The target is the polar-differentiation response regulator DivK from Paraburkholderia.

Target sequence: MCGRILLADHDDDALTCLANLLEGMGYETASTRSRDELLQAARDFQPNVVIVDHAMPGMDRHGVTAVLRARNPGHTMLLIALTGWGRSSDGDALIAAGYDVHLVKPVGVDQLRFILSMIDA

Starting minibinder: SSEERRERIRRLLAQMLDLYEEIVAYLERAAASGDGDGDDPDDAAEIREYIERLERLRDMLKQLLRQ

The predicted pose of the binder on its target:
């Protein structure tokens, strides 16, 4: 019933804050701190949504979204990229990189709740 | 076709986010006017129209996510 959301960020405080927020909304979360950890956790946790801080090392390399999807065939994951200072110009590049949604930090609680509520059954 | 479905999903999400921002801007303007804005019949009709648009977009999105 509740969705599973996988988080990727190398900032511990950001992970804790976001995980607490999402769990308060009723979601189950898992937190990861590296590209390899993210790829492994996506297989193990089978999330409906993956939220990636794109400033995390290794996320600027090609193919992370393609690898996530290729390793989880038949499992639909919504891929959300967070950027701290990317502004609107980063949005086009992140869509070209295979993310479904781009959000600029600080992420509005209401904006995030809105997006998640629209994809929740 | 899988990539086309994802592109449609991305476009719907962008439209829904744009509509969400329009709603927030509307509510902020209504609150700034200081007139007990939630009780105004014209505001109620406008909000209802926004919600109907969001519901249509949500339904289209859910159809795509189920494919």
């Amino acid at each position: 019933m509740c969705g599973r959301i996988l988080l990727a960020d190398h900032d511990d405080d950001a992970l804790t804050c976001l995980a607490n927020l999402l769990e308060g909304m009723g979601y189950e979360t898992a937190s990861t701190r590296s590209r390899d950890e993210l790829l492994q956790a996506a297989r193990d946790f089978q999330p409906n949504v993956v939220i990636v801080d794109h400033a995390m090392p290794g996320m600027d390399r090609h193919g992370v979204t393609a690898v996530l999807r290729a390793r989880n065939p038949g499992h639909t994951m919504l891929l959300i990229a967070l950027t701290g200072w990317g502004r609107s110009s980063d949005g086009d590049a992140l869509i070209a990189a295979g993310y479904d949604v781009h959000l600029v930090k600080p992420v509005g609680v209401d904006q995030l709740r809105f997006i998640l509520s629209m994809i929740d059954a | 076709s899988s990539e086309e479905r994802r592109e449609r999903i991305r476009r719907l999400l962008a439209q829904m986010l744009d509509l969400y921002e329009e709603i927030v801007a509307y509510l902020e303007r209504a609150a700034a006017s200081g007139d007990g804005d939630g009780d105004d019949p014209d505001d109620a009709a406008e909000i209802r129209e926004y919600i109907e648009r969001l519901e249509r977009l949500r339904d289209m999105l859910k159809q795509l996510l189920r494919q």

All structures and binding outcomes here are predicted, and none has been measured.

Is Tyr20Gly/Glu21Tyr in the binder tolerated without loss of affinity? No, predicted affinity falls. Tyr20, on the first helix, rests against target Gln111 and Phe114 and hydrogen-bonds to the Gln111 backbone, while Glu21 only grazes Gln111. The candidate cannot be placed reliably, plausibly because glycine removes that aromatic surface.

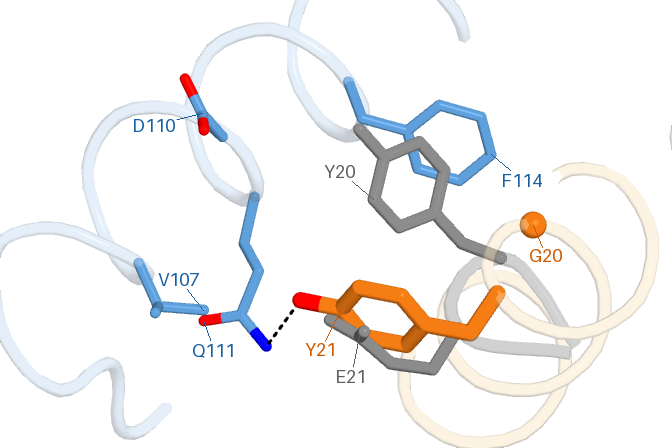
Tyr20Gly/Glu21Tyr near target Gln111 and Phe114, with old side chains gray, new ones orange and target residues blue. Dashes in these pictures mark polar contacts in a single prediction; a bond that most other predictions lack is treated as absent in the text.

Relative to the working design, still the starting sequence, is Tyr20Thr/Leu54Pro/Lys62Glu a tighter or a looser binder? Looser, by prediction, with no dependable pose. Tyr20 and Leu54 both contact target Phe114 beforehand. Threonine lacks the ring, proline may disrupt the second helix, and Glu62 could repel target Asp120.

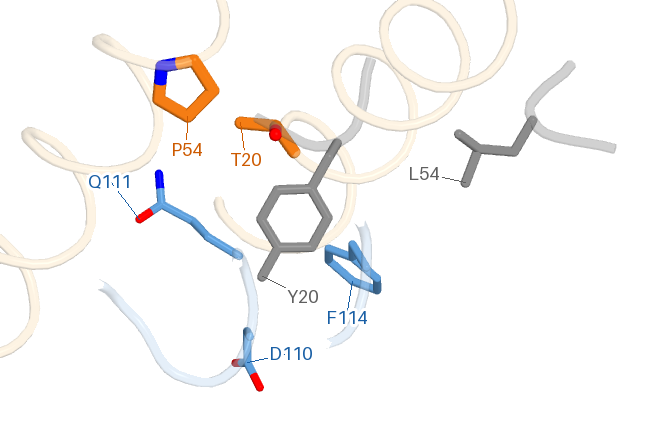
Tyr20Thr/Leu54Pro with target Asp110, Gln111 and Phe114.

What does Leu61Phe/Leu65Phe do to target engagement? No real change is predicted. On the second helix, Phe61 settles against target Met118, and Phe65 keeps target Ile119 while adding Thr76, Met77 and Leu78. However, binder Leu13 loses target Leu78 and binder Arg58 gives up Met118, which binder Lys62 picks up. The rings seem merely to redistribute contact and are not kept.

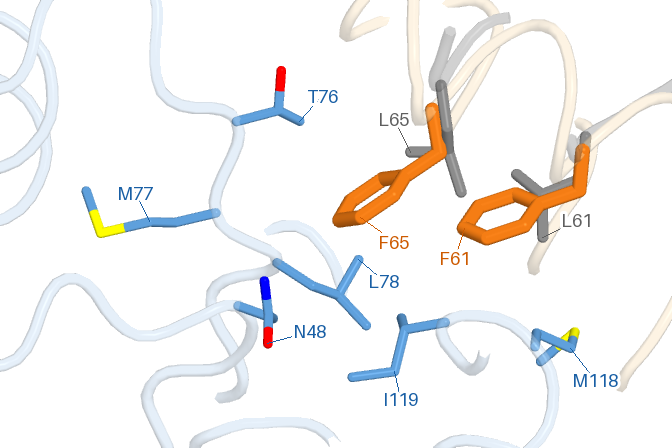
Leu61Phe/Leu65Phe with target Thr76, Leu78, Met118 and Ile119.

How would binding shift if the binder took on Met16Phe/Leu17Phe/Glu21Met? It is expected to weaken. Met16 lies against target Phe114 and Met118, and Leu17 against target Phe114 and Ile115. Neighbouring rigid rings may crowd this hydrophobic patch, though the candidate's placement is too uncertain to tell.

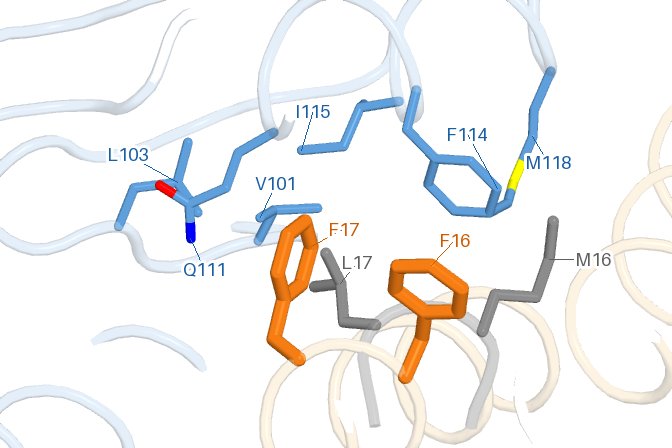
Met16Phe/Leu17Phe with target Phe114, Ile115 and Met118.

What's the verdict on Leu17Gln/Glu21Phe? Neutral: modelled binding is about the same, and the working design stays. Gln17 retains target Ile115 but loses Phe114, suggesting that an uncharged polar chain can partly stand in for leucine. Phe21, like the glutamate before it, only brushes target Gln111.

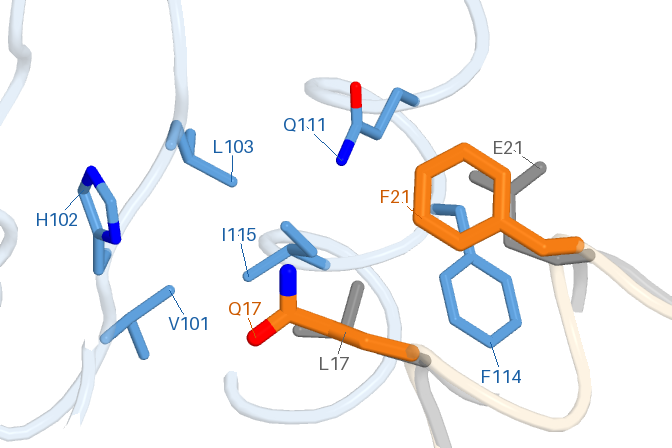
Leu17Gln/Glu21Phe with target Gln111, Phe114 and Ile115.

Is binding better after Arg5Ala/Leu17Lys/Leu61Phe, or not? It is predicted to be worse, with no clear pose. Arg5 hardly reaches target Thr76, and Phe61 has already appeared in a neutral candidate. Suspicion therefore falls on Lys17, which would bring a charge where leucine meets target Phe114 and Ile115.

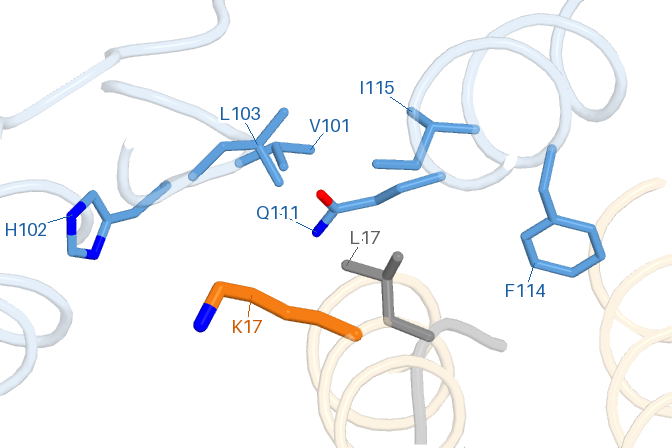
Leu17Lys with target Leu103, Phe114 and Ile115.

Is Arg10Leu/Leu13Tyr tolerated without loss of affinity? No, computed affinity drops and the pose becomes uncertain. Arg10 forms a salt bridge with target Asp100 and hydrogen bonds to the target backbone at Gly98 and Tyr99, which a leucine side chain cannot do. Tyrosine may also fit poorly where Leu13 meets target Leu78 and Val101.

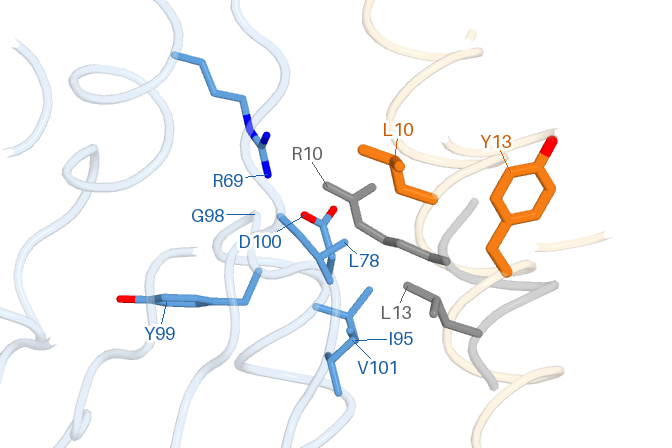
Arg10Leu/Leu13Tyr laid onto the earlier pose, with target Leu78, Asp100 and Val101.

Compared with the working design, is Leu54Glu/Lys62Arg tighter or looser? Neither: predicted affinity roughly matches, so the swaps are dropped. Glu54 still contacts target Phe114. Where Lys62 only skims the target's tail, Arg62 hydrogen-bonds to the target backbone at Ser117 and Asp120 and touches Ala121. Binder Leu17 loses Phe114, perhaps offsetting that gain.

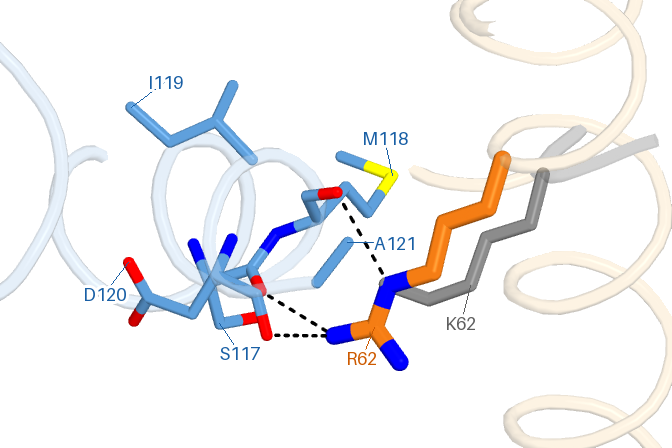
Lys62Arg with target Ser117, Asp120 and Ala121.

What does Leu54Ala/Lys62Gln mean for target engagement? Much stronger engagement is predicted, and this becomes the working design. Gln62 hydrogen-bonds to the target backbone at Met118 and Ile119 and rests on Ala121. Ala54 gives up target Phe114, as do binder Met16 and Leu17, while binder Leu19 gains it. Binder Leu13 trades target Leu78 for Asp100, and binder Arg58 reaches Ala121. A smaller residue at 54 may let the helices resettle while the amide secures the target's tail, but neither swap is tested alone.

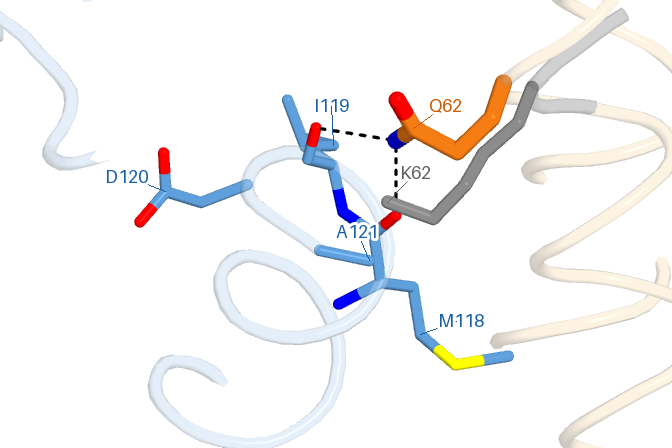
Lys62Gln with target Met118, Ile119, Asp120 and Ala121.

How would binding shift with Arg6Leu/Tyr20Phe/Glu21Asp? It is expected to strengthen, and all three swaps carry forward. Leu6 removes a positive charge beside target Arg69, plausibly easing repulsion. Phe20 keeps target Asp110, Gln111 and Phe114 without tyrosine's hydrogen bond, so the hydroxyl appears dispensable. Asp21 makes no lasting contact. The gain comes even though binder Arg10 loses its bond to target Tyr99 and binder Leu13 leaves target Asp100.

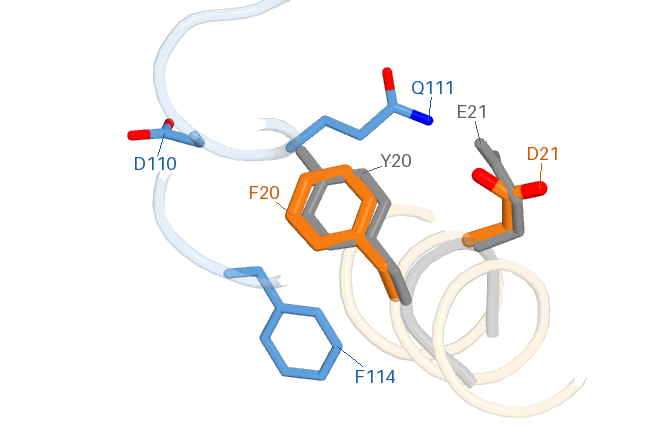
Tyr20Phe/Glu21Asp with target Asp110, Gln111 and Phe114.

What's the verdict on Leu12Phe/Glu22Gln/Ala30Met? Unfavourable, with far weaker predicted binding and no reliable pose. None of the original residues, all on the first helix, holds a steady contact with the target, so the contacts do not explain the loss.

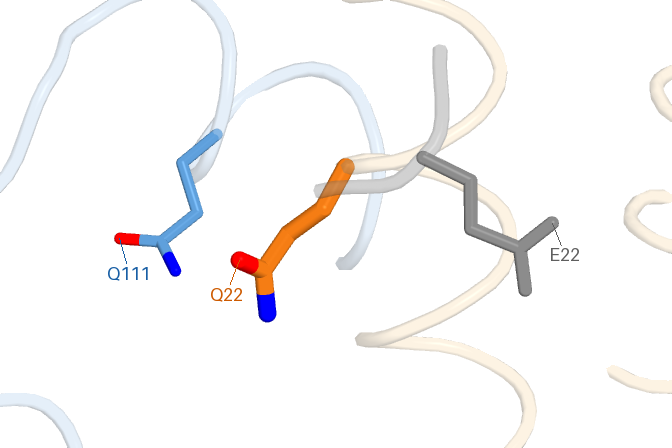
Glu22Gln laid onto the earlier pose, with target Gln111.

Is binding better after Arg56Glu/Gln63Ala, or not? It is much worse in the model, which cannot settle on a pose. Neither second-helix position consistently touches the target beforehand. The charge reversal might disturb the binder itself, but the contacts offer no explanation.

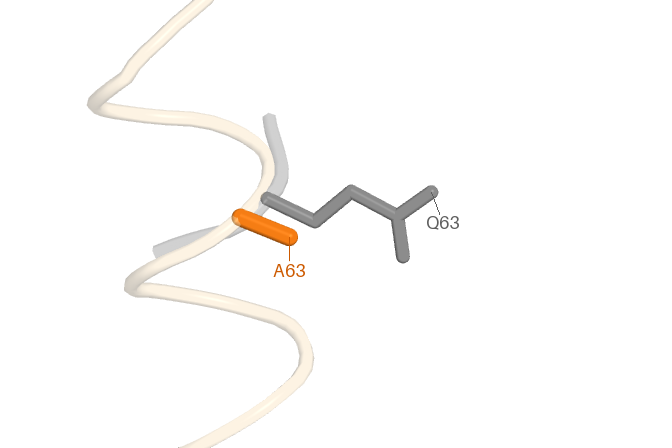
Gln63Ala, with no target residue near enough to draw.

Is Leu17Tyr/Phe20Lys/Arg58Lys tolerated without loss of affinity? No, predicted affinity falls sharply and placement is unreliable. Leu17 sits against target Leu103, Gln111 and Ile115, Phe20 covers target Phe114, and Arg58 lies along target Met118 and Ala121. Added bulk at 17 and a charge replacing the ring at 20 probably spoil the hydrophobic fit.

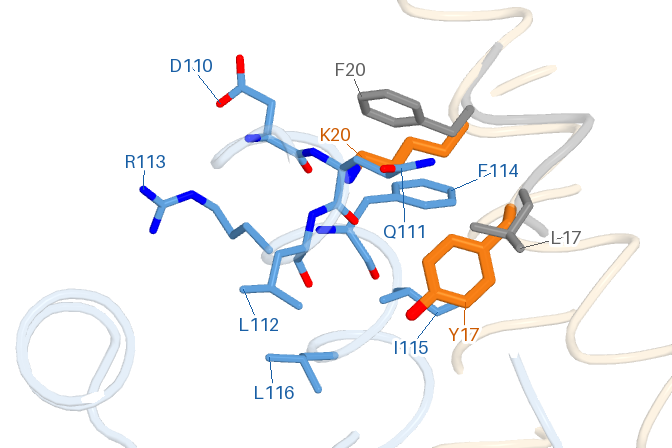
Leu17Tyr/Phe20Lys laid onto the earlier pose, with target Gln111, Phe114 and Ile115.

Against the working design, is Glu7Gln/Asp40Arg a tighter or a looser binder? Neither: computed affinity is about level, and the swaps are not kept. Position 7 on the first helix and position 40 in the loop make no stable target contact before or after, consistent with the lack of effect.

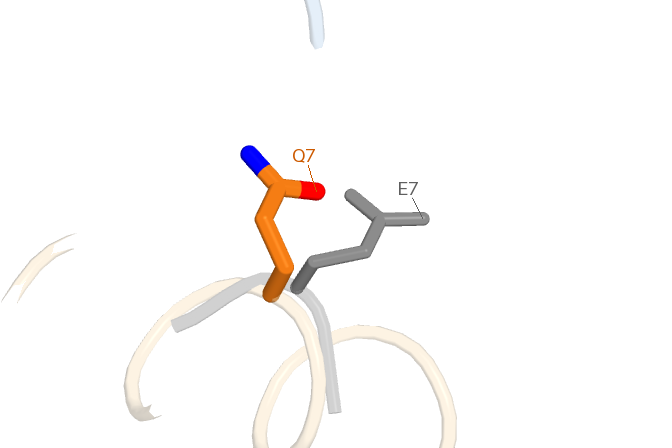
Glu7Gln, with no target residue within drawing range.

What follows for target engagement from Arg5Phe/Ile9Val/Leu65Trp? Far weaker engagement is predicted, without a trustworthy pose. In the working design, Arg5 hydrogen-bonds to target Thr76, while Leu65 contacts target Leu78 and Ile9 grazes it. Phenylalanine cannot keep that bond. Tryptophan may be too large, although Phe65 is tolerated in an earlier candidate.

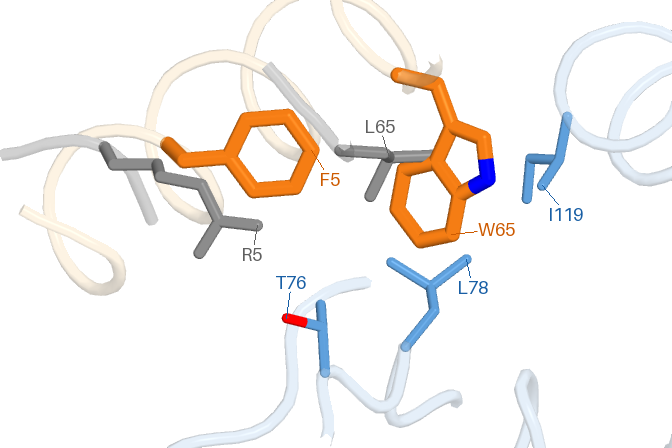
Arg5Phe/Leu65Trp with target Thr76, Leu78 and Ile119.

How would binding shift if the binder took on Met16Ala/Leu27Arg/Gly38Arg? It is predicted to strengthen, making this the working design. Ala16 keeps target Met118 but releases Ile115, Arg27 just reaches target Asp110, and Arg38 in the loop makes no steady contact. New hydrogen bonds to the target backbone run from binder Arg58 to Ser117 and Asp120, and from binder Gln62 to Asp120. Meanwhile, binder Leu13 and Leu61 lose target Ile119, and Arg58 loses target Ala121. Trimming residue 16 may permit this reseating, though the arginines could also help through charge.

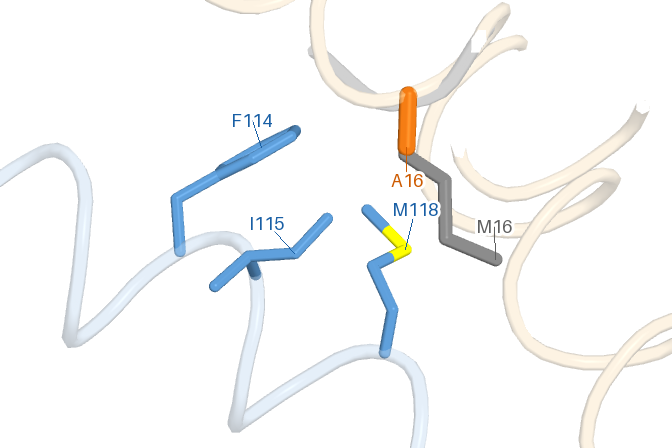
Met16Ala with target Phe114, Ile115 and Met118.

What's the verdict on Ala16Ser/Leu17Glu? Strongly unfavourable for predicted binding, with the pose left in doubt. Ala16 faces target Met118, and Leu17 faces target Leu103 and Ile115. Burying a hydroxyl and especially a carboxylate against these nonpolar side chains would probably cost hydration without supplying polar partners.

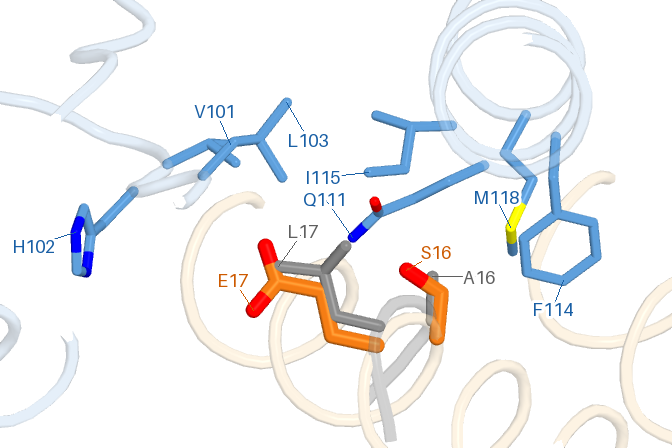
Ala16Ser/Leu17Glu with target Leu103, Ile115 and Met118.

Is binding better after Ala16Gly/Ala54Arg/Leu65Ala, or not? It is computed to be far worse, with no convincing placement. Glycine removes the methyl touching target Met118 and may loosen the helix. Ala54 by now contacts target Phe114, where arginine may not fit, and alanine at 65 probably falls short of leucine's partners, target Leu78 and Ile119.

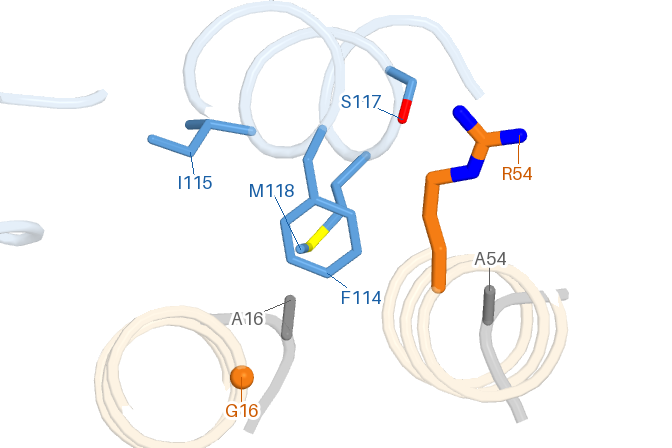
Ala16Gly/Ala54Arg with target Phe114, Ser117 and Met118.

The best design overall carries Arg6Leu/Met16Ala/Tyr20Phe/Glu21Asp/Leu27Arg/Gly38Arg/Leu54Ala/Lys62Gln. It has a confidently modelled interface and is predicted to bind far better than the start.

Final sequence: SSEERLERIRRLLAQALDLFDEIVAYRERAAASGDGDRDDPDDAAEIREYIERAERLRDMLQQLLRQ

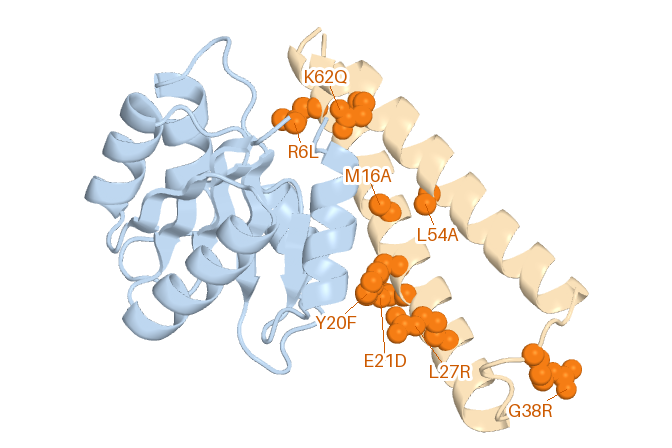
The final complex, with the target pale blue, the binder pale orange and side chains that differ from the start as orange spheres.

The predictions favour a binder that covers the target's hydrophobic Val101, Leu103, Phe114, Ile115 and Met118 with leucines at 13, 17, 19 and 61, an aromatic ring at 20 and small alanines at 16 and 54. Binder Leu65 extends that cover to target Leu78 and Ile119. Polar side chains hold the edges: binder Arg5 bonds to target Thr76, binder Arg10 pairs with target Asp100, and binder Arg58 and Gln62 hydrogen-bond to the backbone of the target's tail.

Because the swaps come in groups, lessons about single positions remain inferences. With that limit, the predictions favour avoiding charged or aromatic residues at 17, loss of the ring at 20 or the arginine at 10, glycine or proline in the contacting helices, and a positive charge at 6 beside target Arg69.